# Interface substitutions in a minibinder against a Thermoprotei 4VR domain protein

## The starting interface

The starting design is a 76-residue helical minibinder that lies against a mostly helical surface of the 4-vinyl reductase (4VR) domain-containing protein from Thermoprotei.

Target sequence: MFTKPLAIRHKDEFLTKIEESIYSWRKKYYEEIQLSHPPRPIAGTLRYEDFLALSRPFFSSIDESDTFYVNLYRSIEFSSLKSHLASKVVVMHKAGYDLGSQMVESGVIKSLDDALLALPLYRIGLLDVITEKLDYMKLNIYECISCYGIPNINRTLCDFEAGVLQGILTKLYGSCTIHEKYCFGTGYSFCGFEAFFE

Starting design: MTEEQIRKLAKQLNALIVSVLGDSPERHIAEEMTEDRIFDILDGPDNGEDNDDEVLALLQAVNLAFIKRLRRRLAS

All structures and outcomes described here are computed predictions, with no experimental measurement behind them.

Binder helix 4 supplies most of the interface, running from target V91 and A95, past I76 and Y69, to L121 and Y122. Helix 1 rests on target Y69, L72, S75 and I76, and helix 3 reaches I76 and K82. Each trial makes a substitution in the reference, the best design so far, and is compared with it.

## Helices 3 and 4

Trial 1, F66R, replaces a helix 4 phenylalanine lying against target Y69 and Y73. The prediction is essentially no change in binding. The arginine keeps Y69 and hydrogen-bonds to the target Y122 backbone, but the binder shifts and loses packing elsewhere, which may cancel the gain.

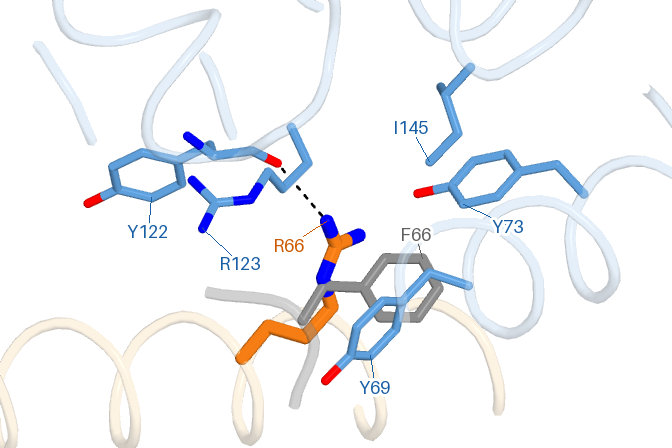
F66R, with the old side chain gray, the new one orange, and target Y69, Y73, Y122, R123 and I145 blue. In every panel, a dashed line is a polar contact in that particular model; a bond that most other predictions lack is treated as absent in the text.

Trial 2, L59E, alters a helix 4 leucine seated among target Y73, I76, M92 and A95. The binder's predicted hold loosens greatly. No reliable pose emerges, plausibly because a carboxylate is costly to bury among nonpolar groups.

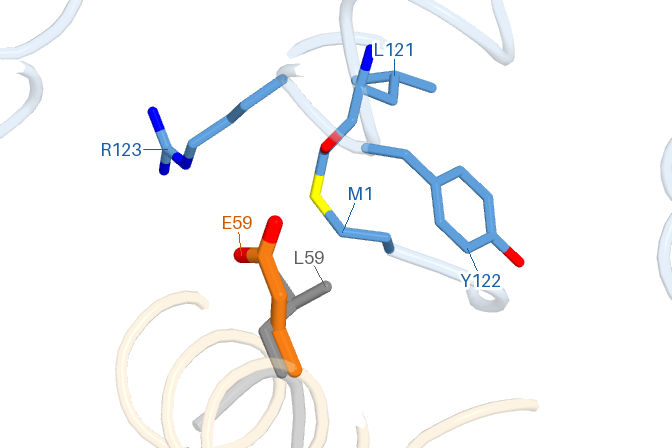
L59E, with the old binder overlaid on the new pose, and target M1, L121, Y122 and R123.

Trial 3, P45L, changes a helix 3 proline that has no persistent target contact. In short, much better binding is predicted, and this variant becomes the reference. The leucine meets target I76, S79 and K88, and the pose shifts, bringing helix 1 against F68 and N71. Added nonpolar packing probably helps, and removing proline may also steady the helix.

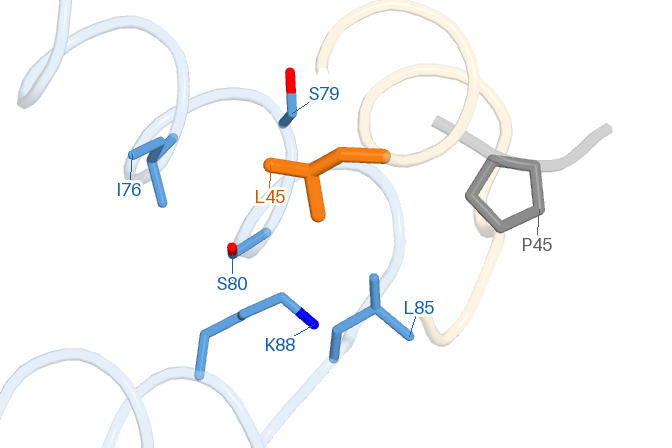
P45L, with the old binder overlaid on the new pose, and target I76, S79, S80, L85 and K88.

Trial 4, L74R, concerns a leucine late in helix 4 that lacks a stable target partner in this reference. The modelled result is a probable wash. The arginine reaches target V108, apparently too peripheral a contact to matter.

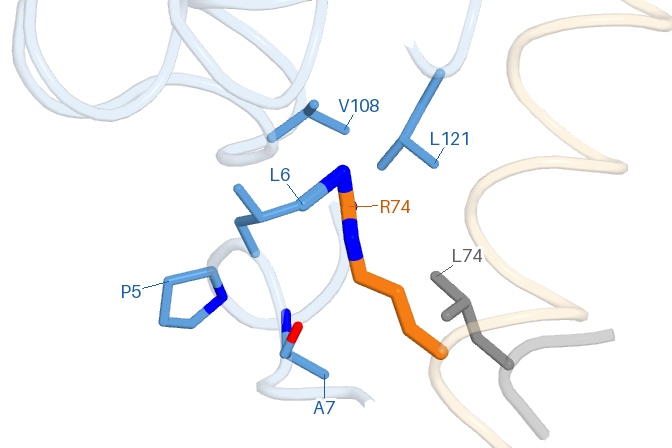
L74R beside target P5, L6, A7, V108 and L121.

Trial 5, L45E, replaces the leucine resting on target I76, S79 and K88. For predicted binding, it is very harmful. The glutamate finds no lasting partner, the pose shifts, and binder D46 loses its hydrogen bond to target S79. This suggests that the benefit of P45L depends on leucine's packing, beyond the mere removal of proline.

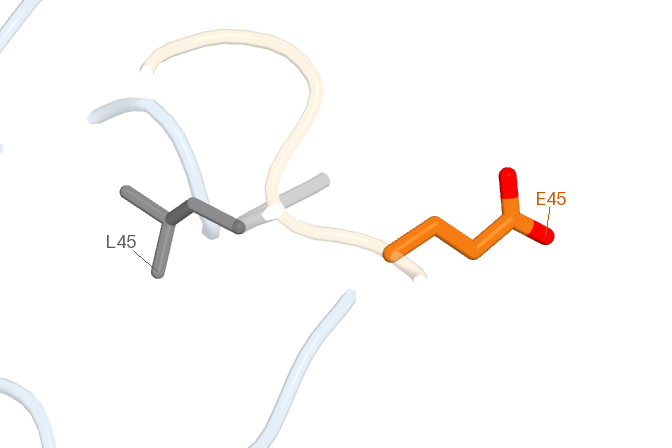
L45E, with the old binder overlaid on the new pose and no target residue near enough to draw.

Trial 6, L59D, revisits the leucine that now contacts target I76 and A95. The prediction is a far worse binder. As with glutamate, the complex cannot be placed with confidence, consistent with a site that rejects acidic side chains of either length.

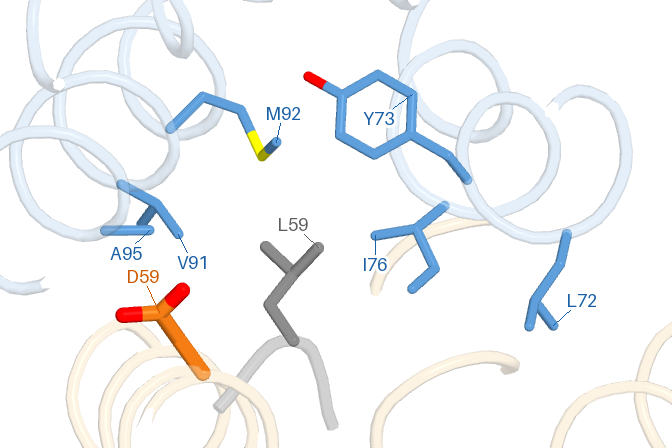
L59D with target L72, Y73, I76, V91, M92 and A95.

## Helix 4 and the preceding loop

Trial 7, D50L, changes a loop aspartate that grazes target S87 and K88. The modelled hold is about unchanged. The leucine contacts target L85, while binder D46 loses its hydrogen bond to target S79 and salt bridge to K82, possibly an even trade.

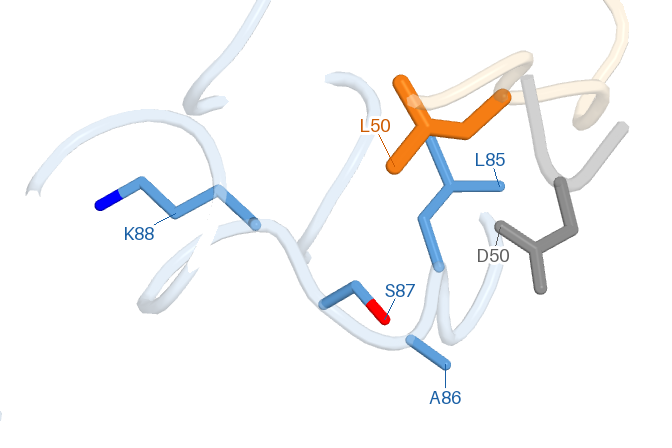
D50L beside target L85, A86, S87 and K88.

Trial 8, Q60N, shortens a helix 4 glutamine that hydrogen-bonds to target D98. In brief, the computed outcome is likely no change. The asparagine only brushes target A95 and D98, so that hydrogen bond seems to contribute little.

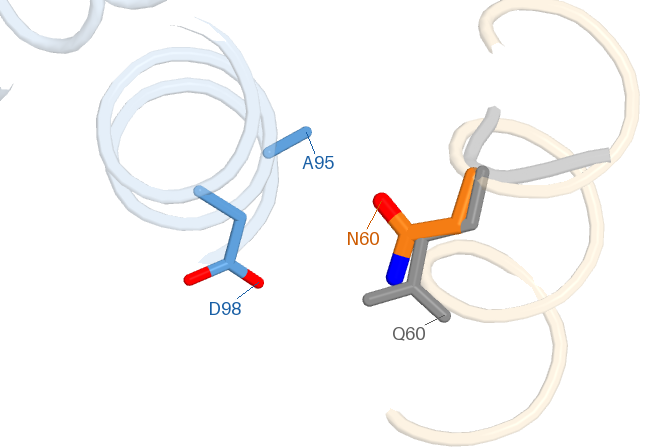
Q60N with target A95 and D98.

Trial 9, V55Y, enlarges a helix 4 valine set against target I76, K88 and V91. The prediction is a probable impairment. The tyrosine keeps these partners and adds target M92, but the binder moves and helix 1 contacts rearrange. The ring may be too bulky for the previous seating.

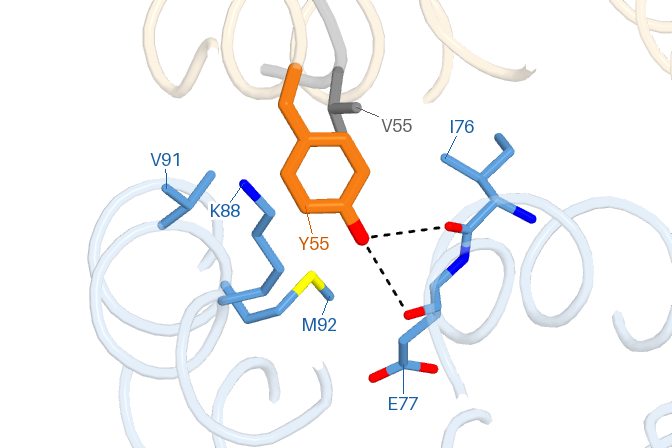
V55Y among target I76, E77, K88, V91 and M92.

Trial 10 repeats F66R on the P45L reference, where the phenylalanine touches target Y69. For predicted binding it is beneficial, and P45L/F66R becomes the reference. The arginine again keeps Y69 and hydrogen-bonds to the target Y122 backbone, now without a pose shift. Binder L45, the only sequence difference from trial 1, may anchor the binder so that this bond yields a net gain.

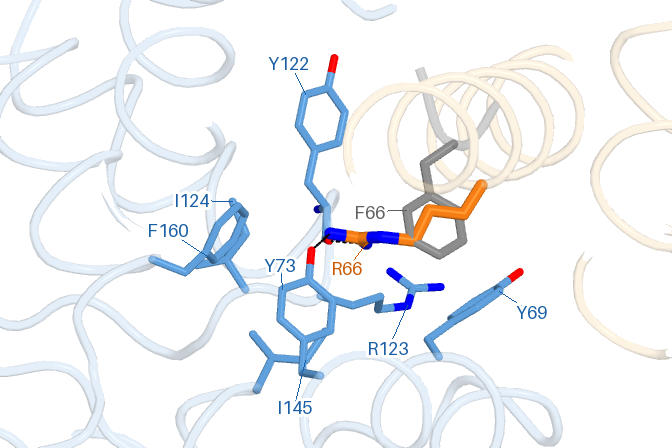
F66R with target Y69, Y73, Y122, R123, I124, I145 and F160.

Trial 11, R71D, reverses the charge of a helix 4 arginine that lies on target F2 and L6 and hydrogen-bonds to Y122 and the K4 backbone. No appreciable change in binding is predicted. The aspartate retains only target F2, suggesting that the other interactions are dispensable.

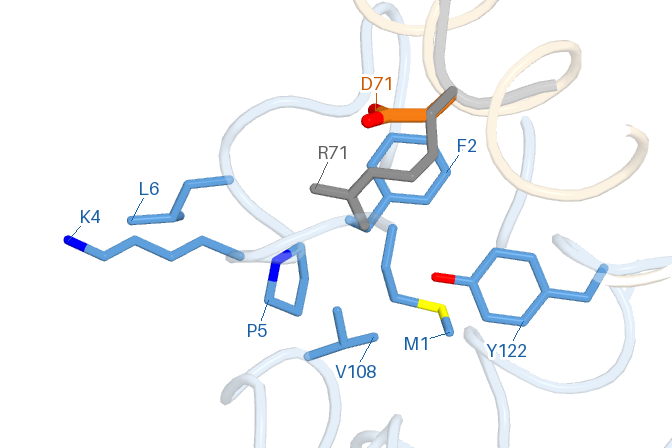
R71D with target M1, F2, K4, P5, L6, V108 and Y122.

Trial 12, L70F, replaces a helix 4 leucine touching target Y122 and R123. The computed hold stays about the same. The ring adds target Y69 and L121, but losses elsewhere, including binder L59 against target M92, may offset this.

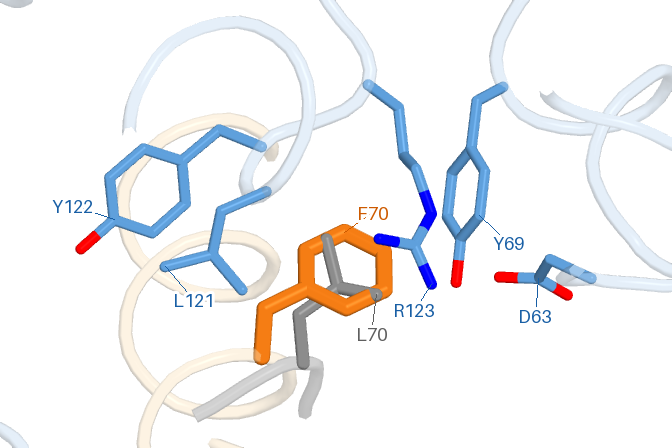
L70F with target D63, Y69, L121, Y122 and R123.

## The loop, helix 1 and the C-terminal region

Trial 13, D50S, returns to the loop aspartate, now in marginal contact with target S87. In short, much worse binding is expected. The serine touches target L85 and hydrogen-bonds to K88, while binder L45 and D46 lose packing on target S79, and binder V55 leaves target I76. Since leucine is tolerated here in an earlier reference, disturbed neighbouring contacts are a likelier cause than lost charge alone.

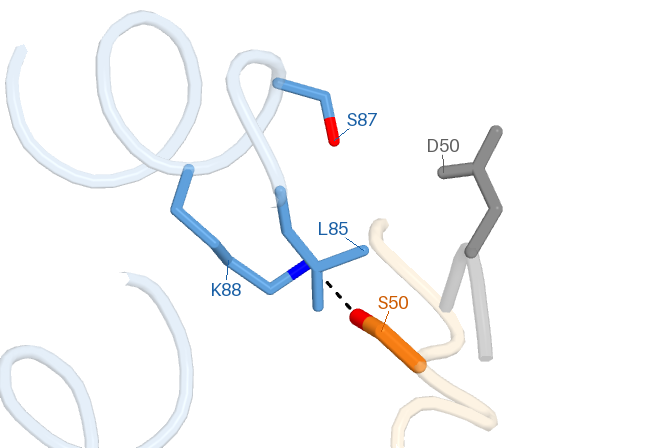
D50S beside target L85, S87 and K88.

Trial 14, I67L, exchanges a helix 4 isoleucine contacting target F2, L99 and Y122 for its isomer. The modelled result is a probable improvement, and P45L/F66R/I67L becomes the reference. The leucine lies against target Q102, while binder N63 gains packing on target L99 and hydrogen bonds to Y122. Moving the side-chain branch away from the backbone may let that neighbour settle in, although some contacts elsewhere are lost.

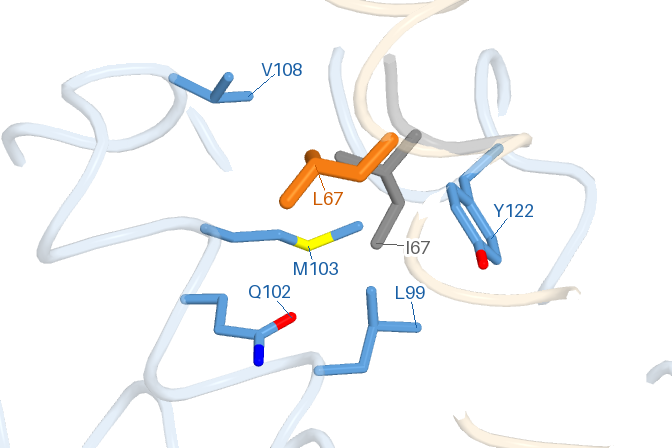
I67L, with the old binder overlaid on the new pose, and target L99, Q102, M103, V108 and Y122.

Trial 15, L13S, replaces a helix 1 leucine resting on target F68 and L72. For predicted binding, it is inconsequential. The serine scarcely reaches either residue, but binder L9 moves onto target L72 and may compensate.

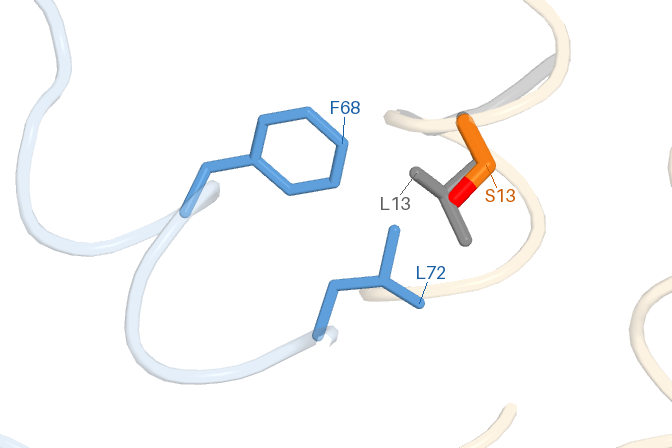
L13S with target F68 and L72.

Trial 16, S76Q, changes the binder's last residue, which touches target P5. Predicted binding is essentially unchanged. The glutamine only skims target A7, as might be expected of a loosely held terminus.

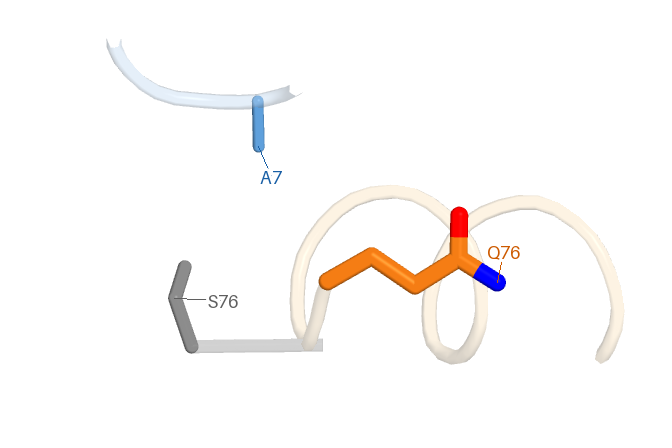
S76Q, with the old binder overlaid on the new pose, and target A7.

Trial 17, N51E, alters a loop asparagine in light contact with target K88. The predicted hold loosens. The glutamate makes no sustained target contact despite the nearby lysine, and binder M1 leaves target S75. These small changes do not clearly explain the result.

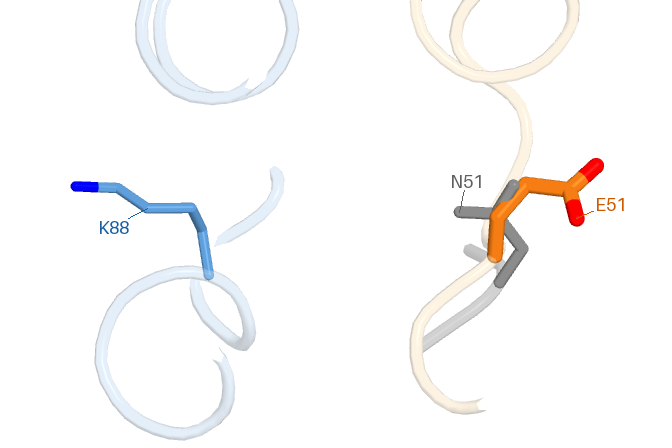
N51E with target K88.

## The final interface

The best design overall is P45L/F66R/I67L. Its interface is modelled with confidence, and it is predicted to bind far better than the starting design.

Final design: MTEEQIRKLAKQLNALIVSVLGDSPERHIAEEMTEDRIFDILDGLDNGEDNDDEVLALLQAVNLARLKRLRRRLAS

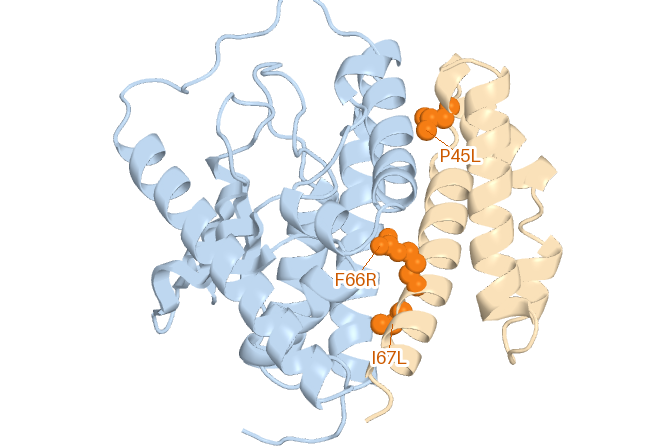
The final complex, with the target pale blue, the binder pale orange and side chains that differ from the start as orange spheres.

The predictions favor aliphatic side chains at binder positions 45, 55 and 59, gathered around target I76 and extending to V91 and A95. Leucine suits 45 and 59, and compact valine is preferred to tyrosine at 55. With L45 in place, they favor arginine at binder position 66, reaching the target Y122 backbone, and then leucine at 67, which accompanies hydrogen bonding from binder N63 to the same tyrosine.

Binder positions 13, 60, 70, 71, 74 and 76 tolerate the substitutions tried, with no predicted gain. The predictions argue against glutamate at binder position 45, either acidic residue at 59, and, in the loop, serine at 50 or glutamate at 51. An added contact appears worthwhile only when the rest of the interface remains well seated.